Antibody variants against a SmpA/OmlA domain lipoprotein

The target is a bacterial lipoprotein SmpA/OmlA domain-containing protein: MKRLLMALPLVFIVGCSGFATKTEGTKIKKESVLQIEPGTTTRQMIIDEFGEPSSVKTENGTEKMTYIFKEKKTPSYLGGLVENETRSKEETKTLEVTISDDVVRTFRFKSAEE

Starting antibody Fv, numbered sequentially along each chain: VH: QVQLVQSGAEVKKPGSSVKVSCKASGGTFSDYIIHWVRQAPGQGLEWMGGILLIFDVIDYNQRFKGRVTITADESTSTAYMELSSLRSEDTAVYYCARDHDEEVGSGILAYWGQGTLVTVSS VL: DIVMTQTPLSLSVTPGQPASISCRSSQSRVNKYLYLFIHWYLQKPGQSPQLLIYFTSKRASGVPDRFSGSGSGTDFTLKISRVEAEDVGVYYCMQSLRLPPTFGQGTKLEIK

Folding the sequences together gives this model.
Amino acid sequence: MKRLLMALPLVFIVGCSGFATKTEGTKIKKESVLQIEPGTTTRQMIIDEFGEPSSVKTENGTEKMTYIFKEKKTPSYLGGLVENETRSKEETKTLEVTISDDVVRTFRFKSAEE
Amino acid sequence: QVQLVQSGAEVKKPGSSVKVSCKASGGTFSDYIIHWVRQAPGQGLEWMGGILLIFDVIDYNQRFKGRVTITADESTSTAYMELSSLRSEDTAVYYCARDHDEEVGSGILAYWGQGTLVTVSS
Amino acid sequence: DIVMTQTPLSLSVTPGQPASISCRSSQSRVNKYLYLFIHWYLQKPGQSPQLLIYFTSKRASGVPDRFSGSGSGTDFTLKISRVEAEDVGVYYCMQSLRLPPTFGQGTKLEIK
């Protein structure tokens, strides 16, 4: 739904528009993910690079370490005094790393937007 | 249901180029590696390269360096492989293949297209 | 490149009998993790390859339990406990540990 004020010239909505940003988790750097080498990168090297995972599941000696980063951007106006929650967007980035015998076996990176 | 549907057979002259398409359905196209593998008549399988759109990463088998170009279009969920400077020994069936659903990046070729025969003859 | 060598290159099997196919890596100093990156495919006559086994021993979805894989170091084996007519085709092993991924030469399985 558009909020249309009267057809007044909107010259008075001064250029203080932007985004209110809210994040959850640690940002997952693309270049760090690209350095993961299955069969070479160890569990400890993953921890050293990405920190503690958001969750860990273990099955039959195989570990799945999951890293989740969420970012919500909400359009804002008038120096942040007004926010348009109906036009907010949330992006979730997920890195799943599967560890077998202390080495990365596979990994998967996903990006989803709401 | 994961499906990979490739473009039809082509007959090409030496020195020309061919571009094979691979339309993927099932799952999020950019999250998986699309691989290209060829098979000359009566021969084995040869990996040519692969693309992972979420990172804009393309890897090539060095024996095809300079002749193979792999691209993809997320909006149509279609990957492309172009082979240039064609020779008679490039006559082969060209396959696209996709990663396993859960074991991405492991190099498992879990789903295969139907193959595209490219014949290079004068 | 890592060369994967399959033996035998062809075999002819009476229905109901077992079959065994070997795959060996060219690397004499083995990355101990190679077994996490060995996969097997079947190409039936006139068809695209299909995944049978991944990670040396895990069966792909829909693959009958008469197919099994094993191995370690440089030596890997695909076994069929009782060969059926639908098992005819060419079997390929593949390593995905090092770029480029490479396939064995293939083993043609026929029914006697």

All structures and binding changes here are computational predictions, not observations.

Heavy E103M is predicted to destabilize the complex greatly. In the starting design, this CDR-H3 glutamate forms a salt bridge with target Arg105 and both hydrogen-bonds to and rests against target Thr106. Methionine has no carboxylate for those polar contacts, a likely reason why the variant cannot be placed reliably on the target. The start remains the working design.

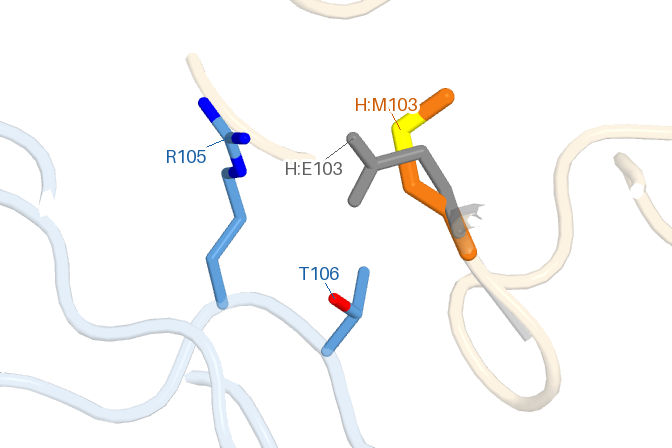
Heavy E103M laid onto the earlier pose, with the old side chain gray, the new one orange, and target Arg105 and Thr106 blue. The close-ups each come from a single predicted structure, whose polar contacts are dashed; the discussion ignores those that don't recur across predictions.

Light L97H is predicted to destabilize the complex and is dropped. The CDR-L3 leucine only grazes target Pro38 and Gly39. A polar ring may suit that loop less well, but the variant's binding position is uncertain, and so faint a contact explains little.

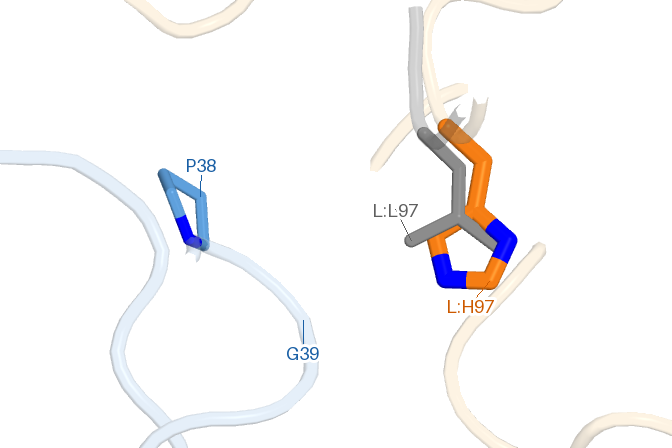
Light L97H beside target Pro38 and Gly39.

With heavy E103Q, the predicted destabilization is large. Glutamine keeps the shape of glutamate and could still hydrogen-bond to target Thr106, yet no dependable bound structure emerges. Since both neutral replacements fare badly, the negative charge facing target Arg105 is probably what matters, and glutamate stays.

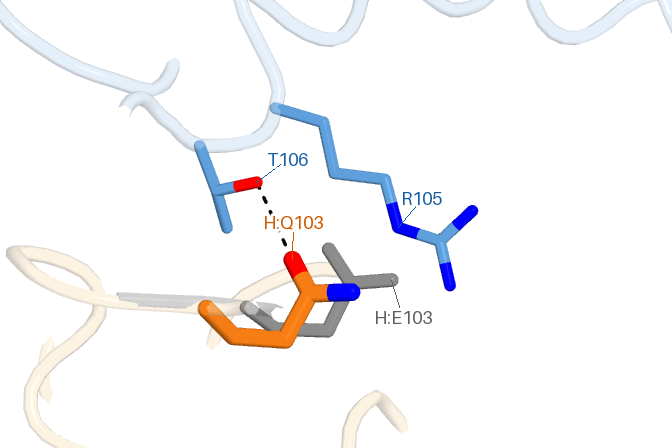
Heavy E103Q with target Arg105 and Thr106.

Light Y35R is predicted to destabilize the complex severely and is set aside. The CDR-L1 tyrosine brushes target Ser100 and Asp101. Arginine might seem a natural partner for that aspartate, but the variant settles into no clear binding mode. The ring may help shape its own loop, as its slight target contacts do not explain the loss.

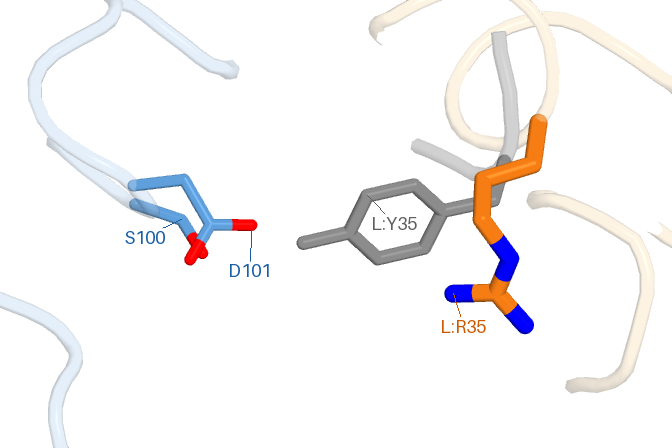
Light Y35R near target Ser100 and Asp101.

Together, heavy Y32W/light F37I are predicted to destabilize the complex strongly, and neither is kept. Heavy Tyr32 in CDR-H1 lies against target Arg108 and hydrogen-bonds to it, while light Phe37 in CDR-L1 covers target Pro38 and Gly39. Tryptophan adds bulk and lacks the hydroxyl, and isoleucine trades a flat ring for a branched chain. The new contacts are unresolved, and either replacement could be responsible.

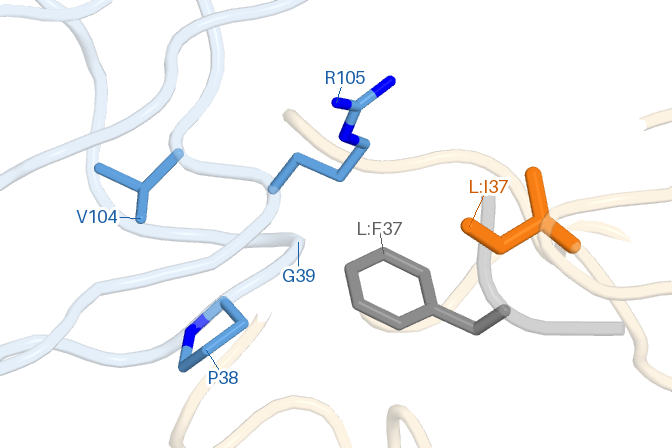
Light F37I laid onto the earlier pose, with target Pro38, Gly39, Val104 and Arg105.

For light F55M, the prediction is a much less stable complex, so phenylalanine stays. This CDR-L2 ring lies against target Arg105, whereas the methionine variant has no trustworthy placement. An aromatic face can pair favorably with arginine, and a flexible thioether is probably a poor substitute.

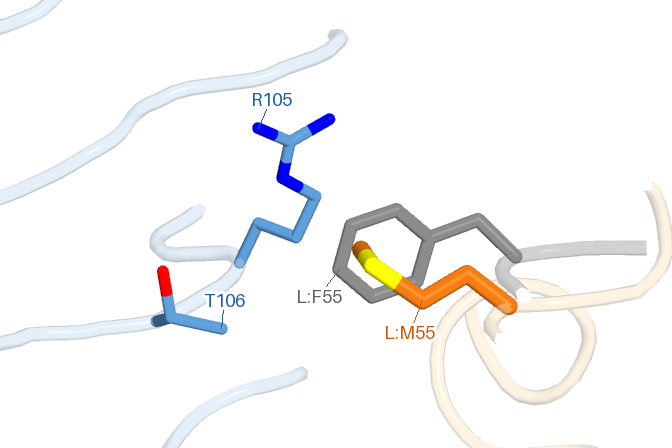
Light F55M with target Arg105 and Thr106.

Heavy V104P leaves predicted stability about the same and is not carried forward. The CDR-H3 valine packs against target Arg108 and shares a main-chain hydrogen bond with target Phe107. Proline keeps the packing but, having no amide hydrogen, loses the bond. Either that bond contributes little or a stiffer loop makes up for it.

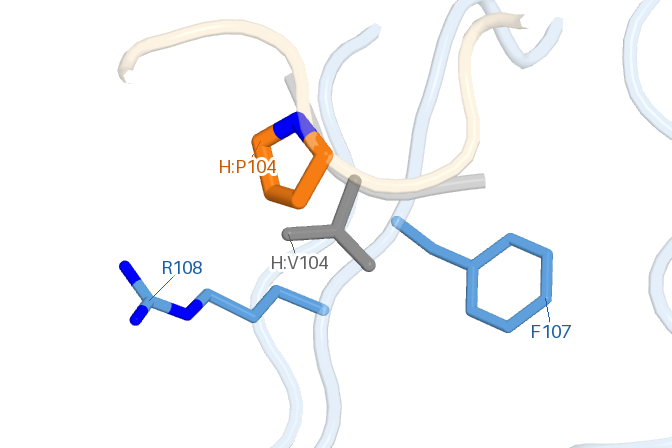
Heavy V104P next to target Phe107 and Arg108.

Light Y33F/F55Y is predicted to destabilize the complex sharply and is discarded. Light Tyr33 in CDR-L1 sits against target Gly39, Asp101 and Val103 and hydrogen-bonds to the backbone of that aspartate. The pair removes its hydroxyl and adds one to the ring facing target Arg105. A lost bond or a poorly accommodated polar group could each be costly, but the uncertain structure cannot separate them.

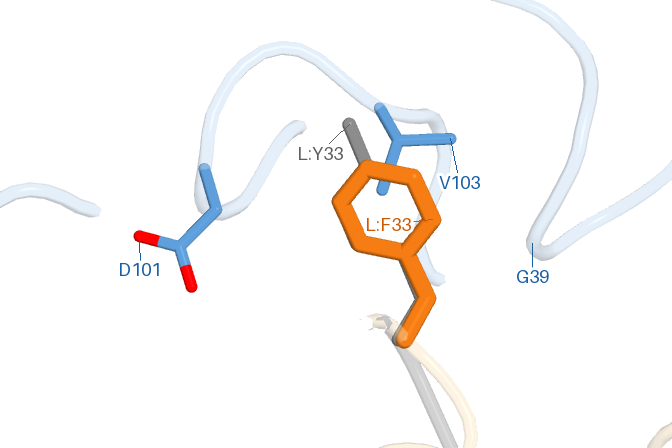
Light Y33F among target Gly39, Asp101 and Val103.

A large destabilization is predicted for heavy F55N/light F55W, leaving the working design unchanged. Heavy Phe55 in CDR-H2 occupies a largely nonpolar patch formed by target Lys30, Val33, Leu34 and Phe109. Small, polar asparagine would probably cover it poorly, while tryptophan on the light chain may crowd target Arg105. The variant has no reliable bound arrangement, and neither replacement can be blamed alone.

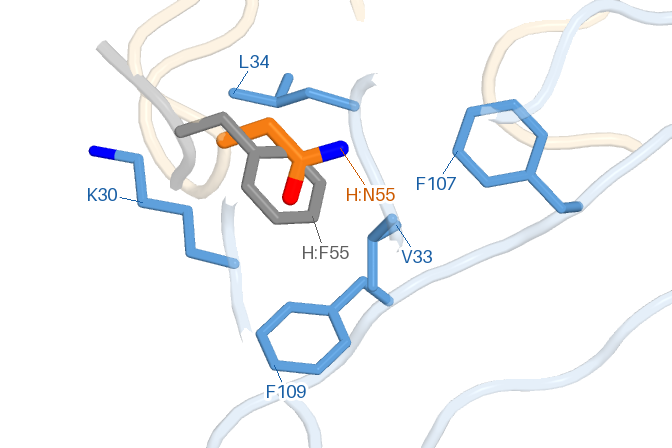
Heavy F55N laid onto the earlier pose, with target Lys30, Val33, Leu34, Phe107 and Phe109.

Heavy E102K is predicted to be roughly neutral for the complex, and glutamate is retained. This CDR-H3 residue only skims target Lys64, Thr106 and Arg108, and lysine skims just the threonine. Tolerance of a charge reversal suggests a peripheral role, quite unlike that of neighboring heavy Glu103.

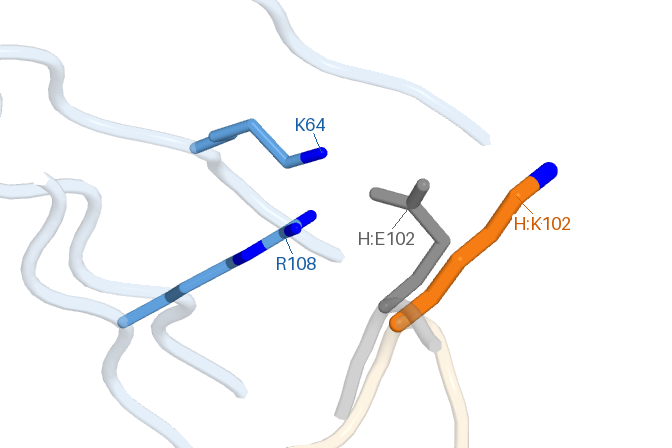
Heavy E102K near target Lys64 and Arg108.

Heavy D31E is predicted to stabilize the complex and enters the working design. The CDR-H1 aspartate hardly reaches target Phe109, Lys110 and Ser111. Glutamate forms a salt bridge with target Arg108 and packs against target Lys110, so the extra methylene appears to bring the same charge within range of a partner. Elsewhere, heavy Ser106 gains a hydrogen bond to the backbone of target Arg105.

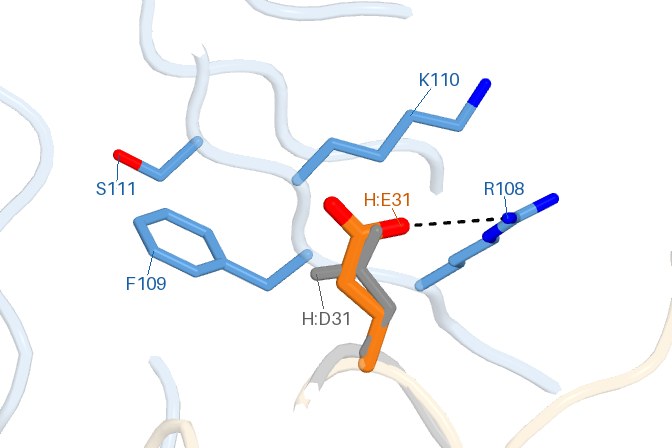
Heavy D31E with target Arg108, Phe109, Lys110 and Ser111.

On this background, light F37T is predicted to destabilize the complex greatly and is rejected. The phenylalanine now contacts target Pro38, Gly39 and Arg105, while the threonine variant cannot be positioned with confidence. A short, branched side chain probably cannot span that surface, which would also fit the earlier pair containing isoleucine here.

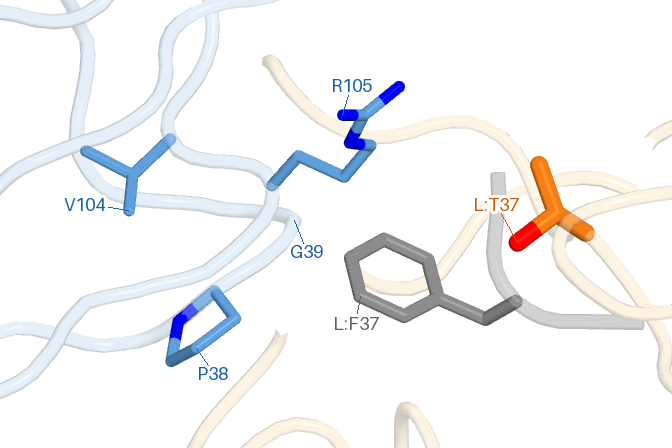
Light F37T laid onto the earlier pose, with target Pro38, Gly39, Val104 and Arg105.

Heavy D56Q makes the modelled complex less stable, so aspartate stays. This CDR-H2 residue forms a salt bridge with target Lys30 in the starting design but only just touches it in the working design. Glutamine makes no lasting target contact. Even a loose attraction to the lysine may be worth keeping.

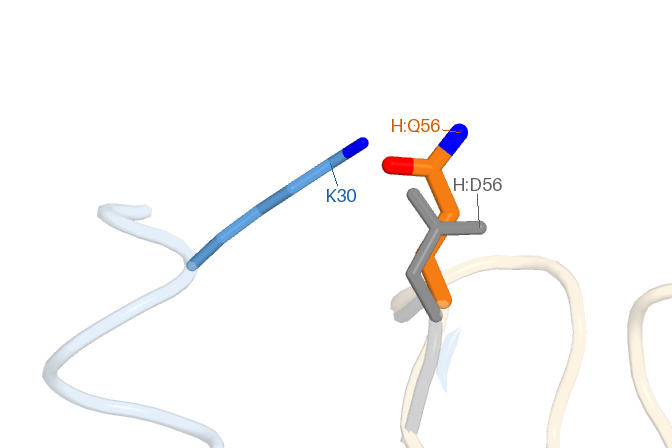
Heavy D56Q beside target Lys30.

Heavy F55L is predicted to stabilize the complex and joins heavy D31E in the working design. Leucine keeps the contacts with target Lys30, Val33, Leu34 and Phe109 and also reaches target Phe107. It may fit between helix and strand better than the flat ring does, while supplying the nonpolar surface that asparagine lacks. Heavy Ser106 meanwhile gives up its bond to target Arg105 and packs against target Thr106.

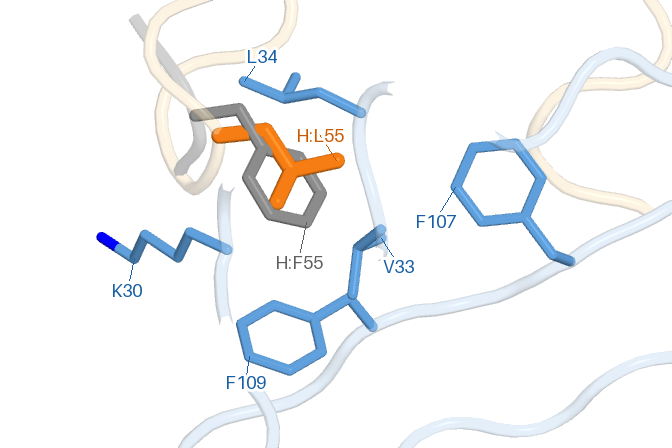
Heavy F55L among target Lys30, Val33, Leu34, Phe107 and Phe109.

For heavy V57K/D99S, the prediction is a more stable complex, and both replacements are kept. Heavy Val57 in CDR-H2 scarcely meets target Leu34, whereas lysine lies against it, plausibly through its long aliphatic stem. Neither aspartate nor serine at heavy position 99 holds a target contact, but the contacts further along CDR-H3 shift. The backbones of heavy Val104 and Gly105 gain hydrogen bonds to target Thr106, and the glycine takes over the valine's main-chain bond with target Phe107. Target Thr106 loses its hydrogen bond with heavy Glu103 and its packing with heavy Ser106. Serine at position 99 may let the loop resettle, but the gain cannot be assigned to either replacement.

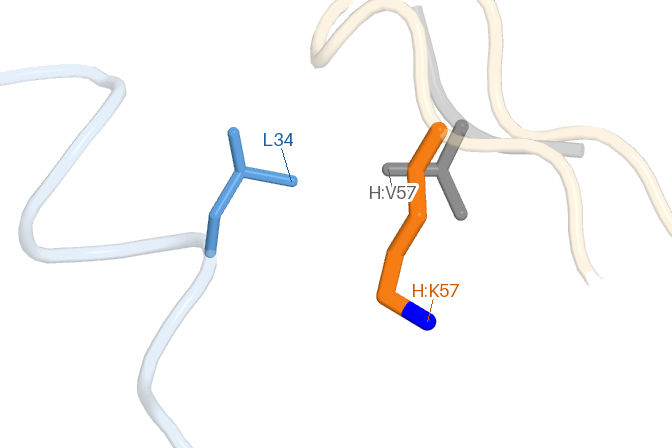
Heavy V57K next to target Leu34.

The best design overall carries heavy D31E/F55L/V57K/D99S and an unchanged light chain. Its complex is predicted to be far more stable than the starting one, with a confidently modelled interface.

Final sequence: VH: QVQLVQSGAEVKKPGSSVKVSCKASGGTFSEYIIHWVRQAPGQGLEWMGGILLILDKIDYNQRFKGRVTITADESTSTAYMELSSLRSEDTAVYYCARSHDEEVGSGILAYWGQGTLVTVSS VL: DIVMTQTPLSLSVTPGQPASISCRSSQSRVNKYLYLFIHWYLQKPGQSPQLLIYFTSKRASGVPDRFSGSGSGTDFTLKISRVEAEDVGVYYCMQSLRLPPTFGQGTKLEIK

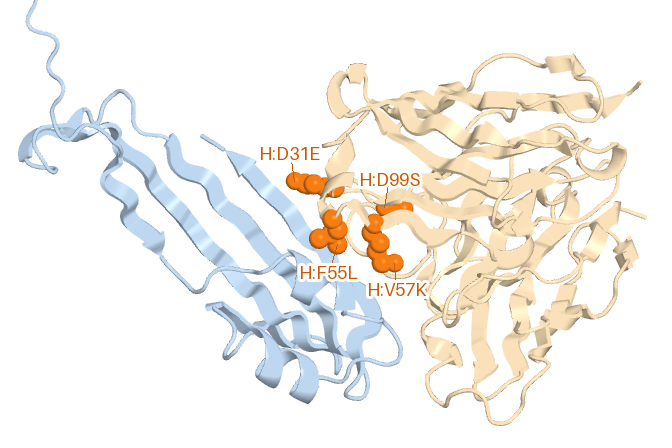
The whole final complex, with the target pale blue, the binder pale orange, and the side chains of heavy D31E/F55L/V57K/D99S as orange spheres.

The predictions favor a binder that follows the target strand from Arg105 to Lys110 and meets each of its arginines with both an acid and an aromatic ring. Target Arg105 takes heavy Glu103 along with light Phe37 and Phe55. Target Arg108 takes heavy Tyr32 and Glu31, where glutamate's reach is preferred to aspartate's. The CDR-H3 backbone adds hydrogen bonds along the same strand, and light Tyr33 holds the loop at target Asp101, although neither tyrosine is tested alone.

At the patch around target Val33, Leu34, Phe107 and Phe109, the predictions prefer leucine to phenylalanine at heavy position 55, with acidic heavy Asp56 kept nearby. Heavy Lys57 and Ser99 are supported only as a pair, and heavy positions 102 and 104 each tolerate the replacement tried. The changes to avoid are neutralizing heavy Glu103 or Asp56, removing the rings at light positions 35, 37 and 55, and putting histidine in place of light Leu97.